Biochemist: The target is a Bacteroidota molybdopterin oxidoreductase, possibly one domain of it: MHIGHYIELVHKGHQDLAEALRKVALHHVVEPDIVANCTMLATWSDQLVLDLQPFVDYYGEEKDREPDRMKSILFVKPRTGGMGLLRDLHDLWLMSNEAELCCLVLKMAAMGLGDEALLSACNTMEKQTKRQTAWLLTRIKSAAPQTLIAAE

The starting minibinder has 65 residues: GKTRKILEKIFESFLGMLPDDDAEDADEVFDEFVDNVRHQFMEDASEEDKEAFEEVVEEFRDKIS

A model of the two together, with the target as the first chain:
């Protein structure tokens, strides 16, 4: 079954998102709402990674993983200033949207398979990922006018 | 003052996490956020700043209800 590959994709996606959220928080310490909110969003991804681990273990077949190294260079160098923050929020939003779509695909597969435990995990993940995406979008909306118009 | 305005900015930004159709869990999410902010910003704060923090928390709790 290909469901194991998709579970691993979502699992890795939240590991990467948690790391990225924390890096953005560290890079923008002068924005206290970024620090507070990105830290909380990262803890939600951490918990989802823990919640998914039993399903990774059960459904994982052929432990061939796509290399993670291409993503490991994201957020390594701090971006600064208003444009730096807007670009970081943009990238975080893209990551959270990918995680949200992958969760939906996995949820539909769980329904078709009749795995009630996996479906319950997907419902929780969907709710939390929507909150992550919603906040990131809201913060992009608030950052955009200040960054794109006020910046010299 | 200055601390209160910073805290209000933090909590106003937090409201963006709560979509309209998700009000049932709002109190639990809010309490988790309060605990995170207290741990991250208030552990070493003055008693005056801690009091301002709790006032802001009560203000935003009313907004969520």
């Amino acid at each position: 079954m290909h469901i194991g590959h998709y579970i691993e994709l979502v699992h890795k996606g939240h590991q990467d998102l948690a790391e990225a959220l924390r890096k953005v928080a560290l890079h923008h310490v002068v924005e206290p709402d970024i620090v507070a909110n990105c830290t909380m969003l990262a803890t939600w991804s951490d918990q989802l990674v823990l919640d998914l681990q039993p399903f990774v273990d059960y459904y994982g077949e052929e432990k061939d993983r796509e290399p993670d190294r291409m993503k490991s260079i994201l957020f390594v160098k701090p971006r600064t200033g208003g444009m730096g923050l807007l670009r970081d929020l943009h990238d975080l939003w893209l990551m959270s949207n990918e995680a949200e779509l992958c969760c939906l695909v996995l949820k539909m597969a769980a329904m078709g398979l009749g795995d009630e435990a996996l479906l319950s995990a997907c419902n929780t993940m969907e709710k939390q990922t929507k909150r992550q995406t919603a906040w990131l979008l809201t913060r992009i909306k608030s950052a955009a006018p200040q960054t794109l118009i006020a910046a010299e | 003052g200055k601390t209160r305005k910073i805290l209000e900015k933090i909590f106003e930004s937090f409201l963006g996490m709560l979509p309209d159709d998700d009000a049932e869990d709002a109190d639990e999410v809010f309490d988790e956020f309060v605990d995170n902010v207290r741990h991250q910003f208030m552990e070493d704060a003055s008693e005056e700043d801690k009091e301002a923090f709790e006032e802001v928390v009560e203000e935003f709790r009313d907004k969520i209800s």

Where do they meet?

Structural biologist: On a mostly helical site. Target P32, V35, A36, M40, L41, W44 and W135 offer nonpolar surface to the binder's first two helices. Target D33, N37 and T39 offer hydrogen bonds, while target K127 and R131 pair with binder carboxylates. However plausible, all structures and binding effects here are computed, not measured.

Biochemist: Call the best design so far the template. What does the first step, V29->Q + E32->S + Q40->W, do to it?

Structural biologist: Predicted binding is greatly reduced, and no reliable pose emerges. In the template, binder V29 and E32 both engage target W44, through packing and a hydrogen bond respectively. Serine may be too short to keep that bond, but no single substitution can be blamed.

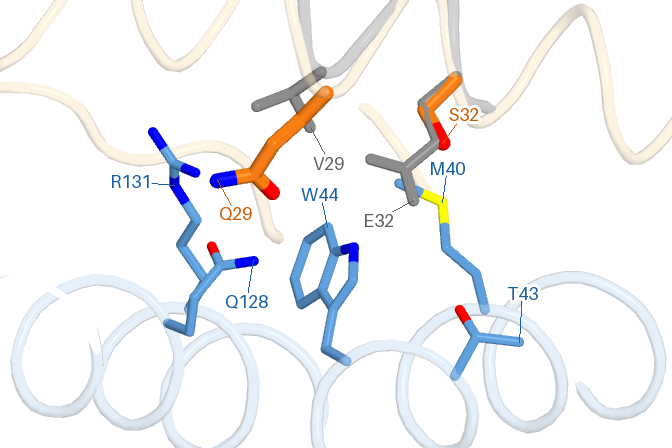
V29->Q + E32->S overlaid on the template pose, with old side chains gray, new ones orange, and target residues, including M40 and W44, blue. Only one of the repeated predictions is pictured each time, with dashes for its possible hydrogen bonds; the description keeps to bonds found in a majority of the models.

Biochemist: What about I10->V + F14->L?

Structural biologist: The modelled interface deteriorates sharply, leaving the binder's placement uncertain. Binder I10 normally rests against target P32, and binder F14 against target M40. Both replacements are smaller, so together they may leave gaps.

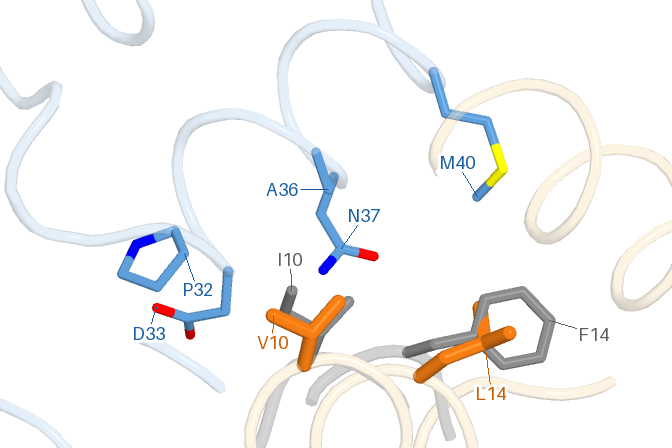
I10->V + F14->L beside target P32, A36 and M40.

Biochemist: And G16->D + E32->N + F33->E + Q40->K?

Structural biologist: Predicted binding falls steeply, with no dependable pose. In the template, binder F33 covers target A36, N37 and M40. Burying a carboxylate there is probably costly, though the other substitutions may contribute.

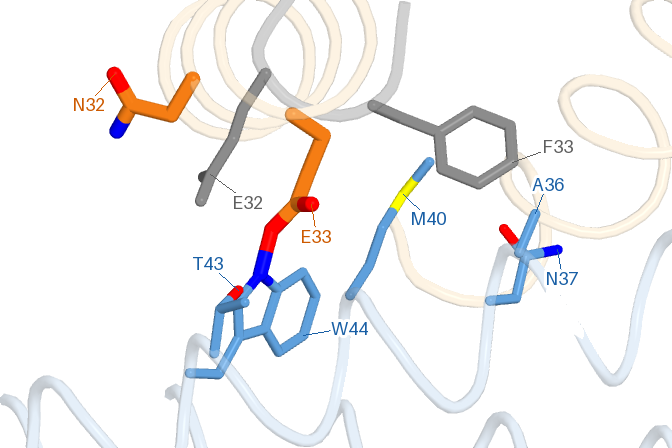
F33->E + E32->N near target A36, N37, M40 and W44.

Biochemist: How does L18->V + Q40->M fare?

Structural biologist: Predicted binding is reduced. Methionine settles against target V35, A36 and T39, which glutamine only grazes, but binder F33 and F41 both lose target A36. Binder position 18 has no lasting target contact, so any effect there is presumably indirect.

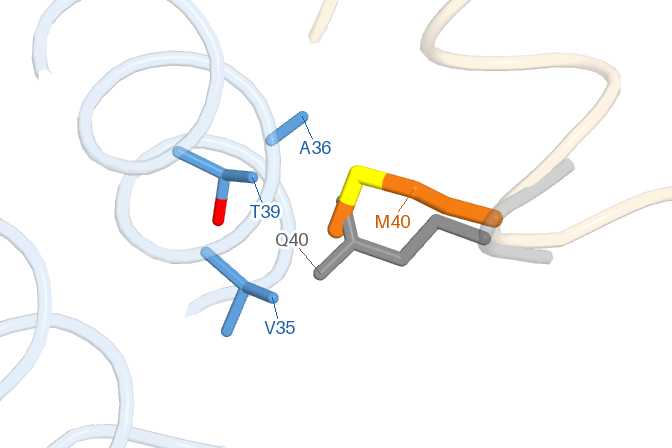
Q40->M beside target V35, A36 and T39.

Biochemist: What happens with I6->H + I10->L + F14->Y + F41->V?

Structural biologist: The modelled interface deteriorates badly, and no pose is trustworthy. Four hydrophobic contacts change at once: binder I6 and I10 with target P32, binder F14 with target M40, and binder F41 with target V35 and A36. Added polarity and altered shapes may spoil that fit.

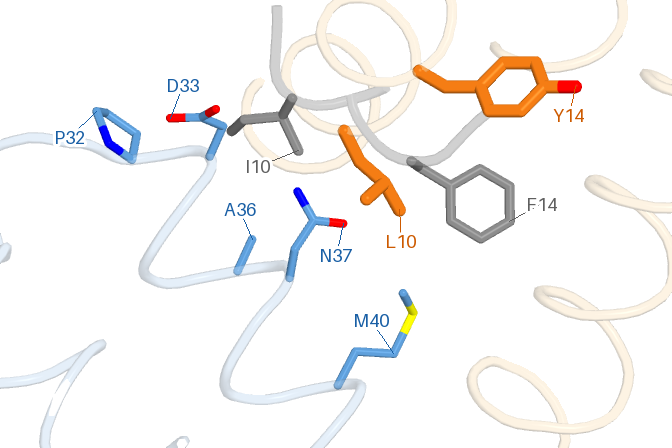
I10->L + F14->Y near target P32, A36 and M40.

Biochemist: And N36->H + R38->Y?

Structural biologist: The modelled interface improves, and this becomes the template. Where binder N36 only brushes target M40, histidine lies against target T39 and M40, hydrogen bonding to T39 and the backbone of target A36 and M40. Its ring can supply both packing and polar bonds. Binder I10 also gains target A36, and binder Q40 bonds to target T39. Binder position 38 stays off the interface, so histidine is the likelier cause, though its effect is not isolated.

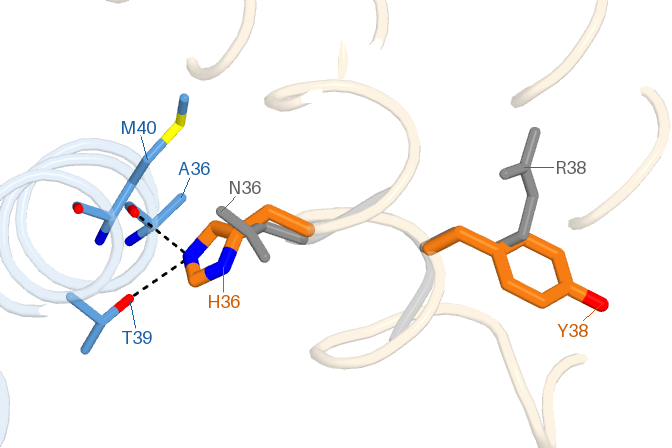
N36->H + R38->Y with target A36, T39 and M40.

Biochemist: What does K9->N + F14->L + E32->Q + F33->L do?

Structural biologist: Predicted binding is much reduced. Binder L33 keeps target M40 but misses target A36 and N37, and binder Q32 retains the hydrogen bond to target W44 without the packing. Binder position 9 trades a salt bridge to target E31 for contact with target D33. Although binder L14 reaches target M40, binder M17 and F41 lose contacts, suggesting a looser fit overall.

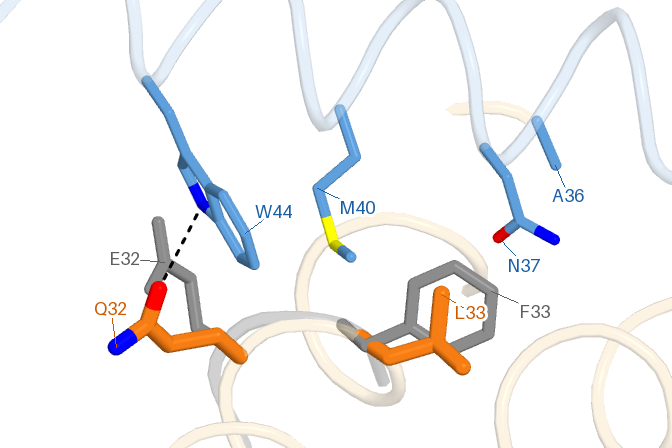
F33->L + E32->Q beside target A36, N37, M40 and W44.

Biochemist: How about I10->M + P19->Q?

Structural biologist: Predicted binding is essentially unchanged, so the template stays. Methionine covers target P32 and A36 as isoleucine does. Binder position 19 exchanges packing against target A134 for a hydrogen bond to target T138, and the salt bridge with target R131 passes from binder D25 to D21. These look like even trades.

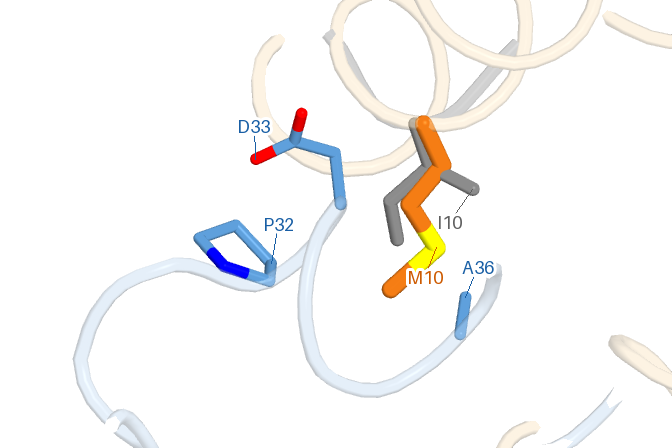
I10->M near target P32, D33 and A36.

Biochemist: And D25->E + D27->Q + E43->I + E54->K?

Structural biologist: The modelled interface deteriorates. Binder E25 keeps the salt bridges to target K127 and R131, and the other positions make no persistent target contact, so the contacts do not explain this result.

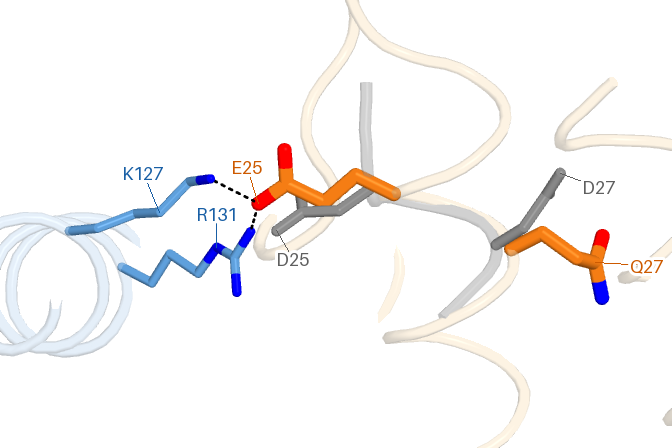
D25->E + D27->Q with target K127 and R131.

Biochemist: What comes of I10->M + Q40->Y?

Structural biologist: Predicted binding is reduced. Methionine again preserves the contacts of binder I10, but tyrosine gives up glutamine's hydrogen bond to target T39 and scarcely reaches that residue. That makes tyrosine the more probable cause.

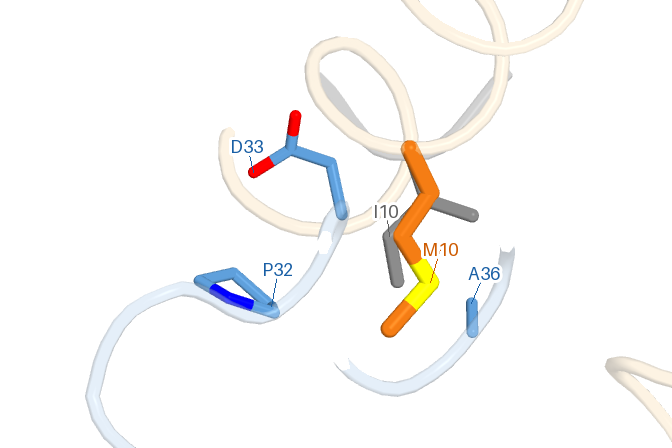
I10->M alongside target P32, D33 and A36.

Biochemist: And the step K9->Q + F14->A + P19->A?

Structural biologist: Predicted binding is improved, and all three substitutions enter the template. Binder K9 pairs with target E31 but also sits near the positive target R139. Glutamine plausibly relieves that repulsion while touching target P32 and hydrogen bonding to target D33. Binder F14 is already marginal at the interface, and binder A19 lets go of target A134. Elsewhere, binder S13 gains a bond to target N37, and binder D21 takes over target R131 from binder D25.

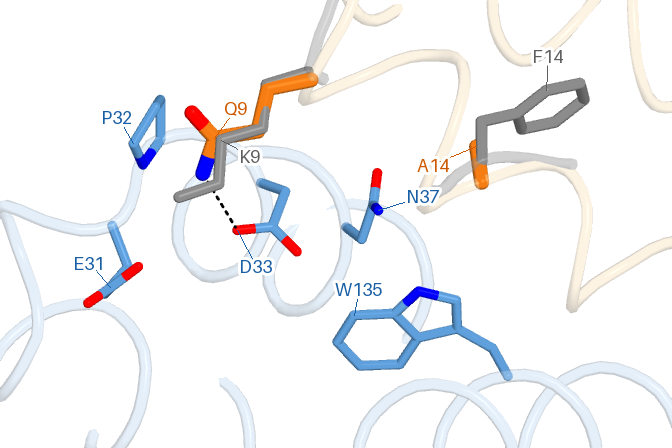
K9->Q + F14->A near target E31, P32, D33 and N37.

Biochemist: What about M17->L + D35->E + I64->V?

Structural biologist: The modelled interface deteriorates. Leucine keeps target L41, W44 and W135 but loses target N37, as does binder S13. With the other two positions off the interface, methionine's longer, unbranched chain seems the better fit.

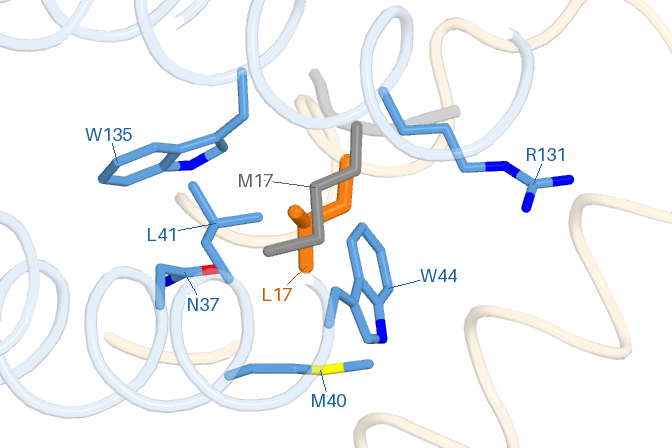
M17->L among target N37, L41, W44 and W135.

Biochemist: And G1->S + D21->A?

Structural biologist: This step reduces predicted binding. Alanine removes binder D21's packing and salt bridge with target R131. Binder D25 picks up the bridge, apparently without fully compensating. Binder position 1 has no stable target contact.

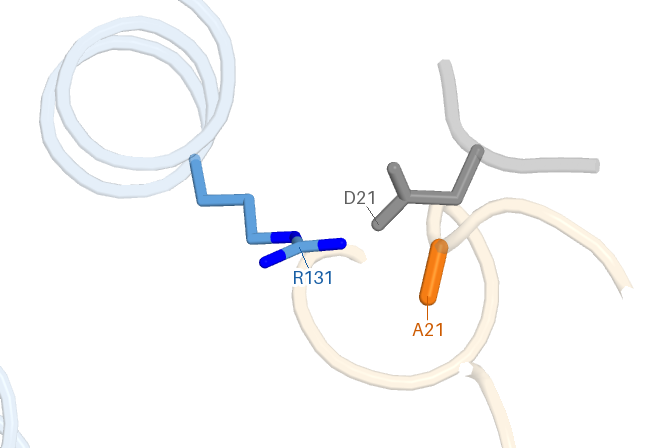
D21->A beside target R131.

Biochemist: How does S13->H + M17->V + D25->K turn out?

Structural biologist: Predicted binding drops heavily, and no pose can be assigned. Binder S13 normally hydrogen bonds to target D33, N37 and W135, where histidine may be too bulky. Valine lacks methionine's reach, and lysine puts a positive charge where aspartate pairs with target K127. Any of these could hurt.

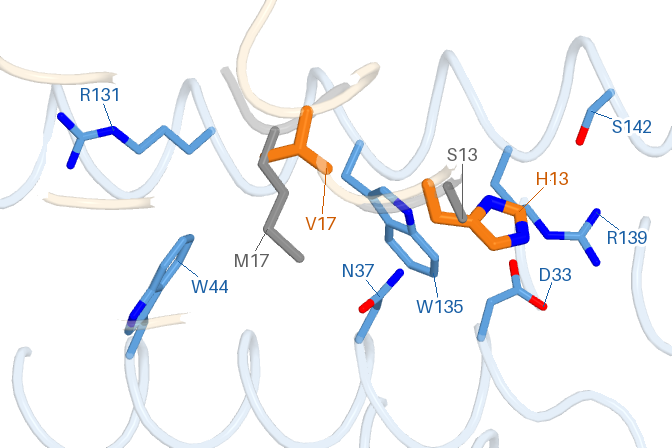
M17->V + S13->H overlaid on the template pose, near target D33, N37, W44 and W135.

Biochemist: And I10->V + D21->N?

Structural biologist: The modelled interface holds about level, and the template stays. Valine keeps target P32 and D33 but loses target A36, which binder F33 picks up. Asparagine replaces the salt bridge to target R131 with a hydrogen bond, perhaps an adequate substitute. Binder S13 also loses its bond to target N37, so that bond appears dispensable.

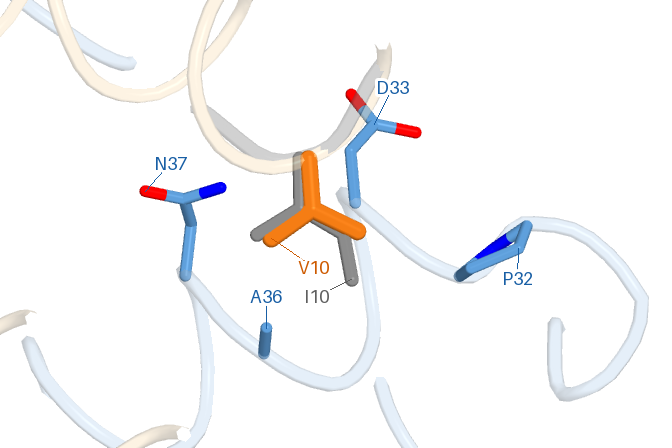
I10->V near target P32, D33, A36 and N37.

Biochemist: What does H36->Y + Q40->L give?

Structural biologist: Reduced predicted binding. Tyrosine still lies against target T39 and M40 and bonds to T39, but histidine's bond to the backbone of target A36 disappears. Leucine gains contact with target A36 while binder I10 loses it. The smaller histidine ring may place its polar atoms better.

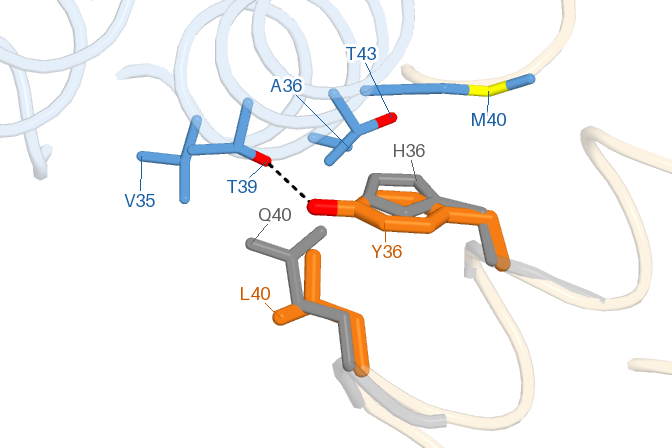
H36->Y + Q40->L beside target A36, T39 and M40.

Biochemist: And A14->Q + M17->H + V29->D + E32->L?

Structural biologist: The modelled interface deteriorates severely. Binder positions 17, 29 and 32 all lose their hold on target W44, with histidine lying against target A134, W135 and T138 instead. Binder S13 loses its bonds to target D33 and W135. Binder Q14 bonds to target N37, and binder D29 replaces D21 in pairing with target R131, but these polar gains seem a poor exchange.

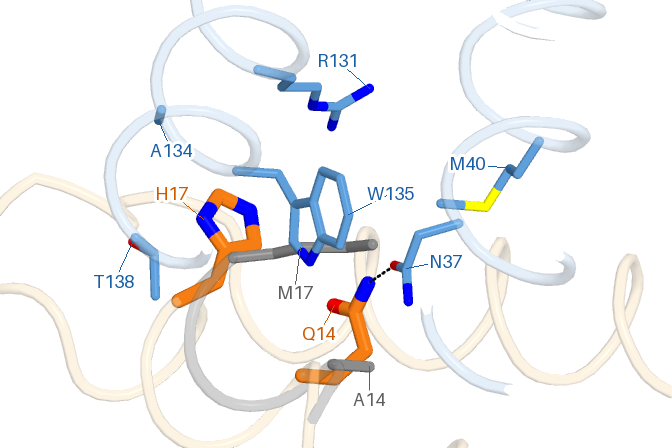
M17->H + A14->Q near target N37, A134, W135 and T138, with the old binder overlaid on the new pose.

Biochemist: What about Q9->R + V29->T + F33->K + F41->W?

Structural biologist: Predicted binding is strongly reduced, without a credible pose. Arginine may restore repulsion from target R139, and lysine puts charge where binder F33 covers target N37 and M40. Threonine's polarity beside target W44 and tryptophan's bulk beside target A36 could also matter.

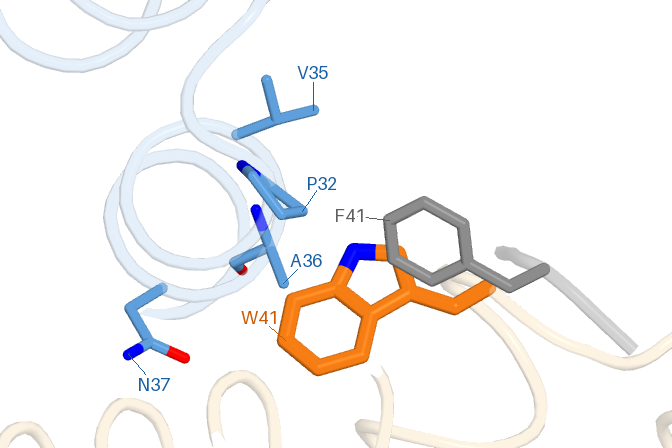
F41->W overlaid on the template pose, near target P32, V35, A36 and N37.

Biochemist: And I6->M + D21->A + D25->E + Q40->M?

Structural biologist: The modelled interface improves, making this the template. Binder M6 keeps target P32, and binder M40 turns a glancing contact into packing against target V35, A36 and T39. Binder A21 releases target R131, but binder E25 now lies against it and forms a salt bridge, where the shorter aspartate pairs with target K127. All but I6->M also appear in earlier steps with reduced predicted binding, so context seems to matter.

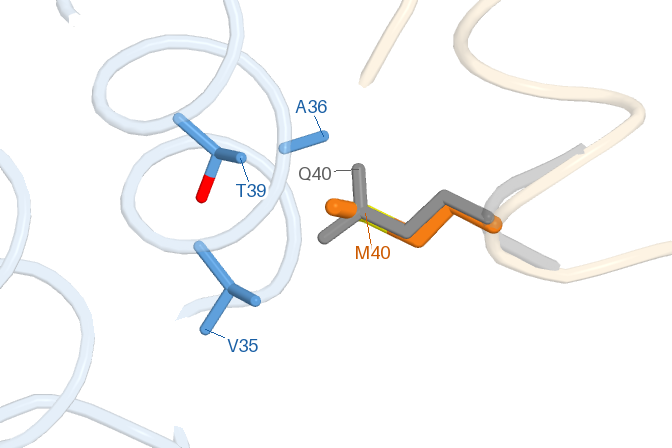
Q40->M alongside target V35, A36 and T39.

Biochemist: Which design is best overall?

Structural biologist: This one, with a confidently modelled interface and predicted binding far above that of the start: GKTRKMLEQIFESALGMLADADAEEADEVFDEFVDHVYHMFMEDASEEDKEAFEEVVEEFRDKIS

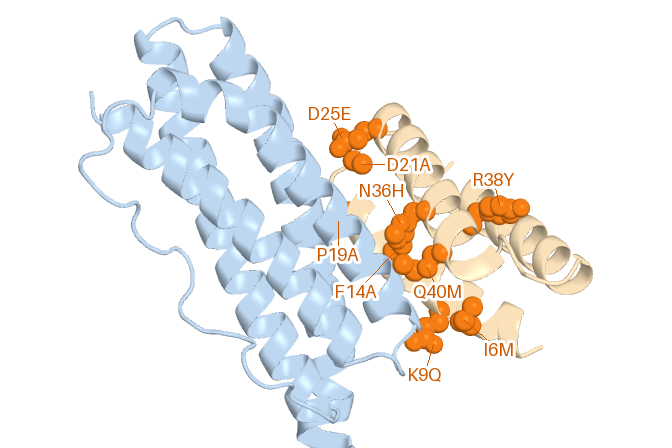
The final complex, with the target pale blue, the binder pale orange, and side chains that differ from the start as orange spheres.

Biochemist: So what does this target want from a binder?

Structural biologist: On the first helix, the predictions favor hydrophobic side chains at binder 6 and 10 over target P32, and neutral, polar binder Q9 and small binder S13 bonding to target D33. Flexible binder M17 suits the surface formed by target N37, L41, W44 and W135.

On the second helix, they favor binder V29 and E32 around target W44, aromatic binder F33 over target N37 and M40, and binder H36 bonding to the backbone of target A36. Nonpolar binder M40 and F41 cover the patch around that alanine, and a carboxylate at binder 21 or 25 suits target R131.

They disfavor charge at binder 33, shorter branched residues at binder 17, large aromatics at binder 40, and giving up packing around target W44. Because the substitutions come in groups, each preference remains an inference.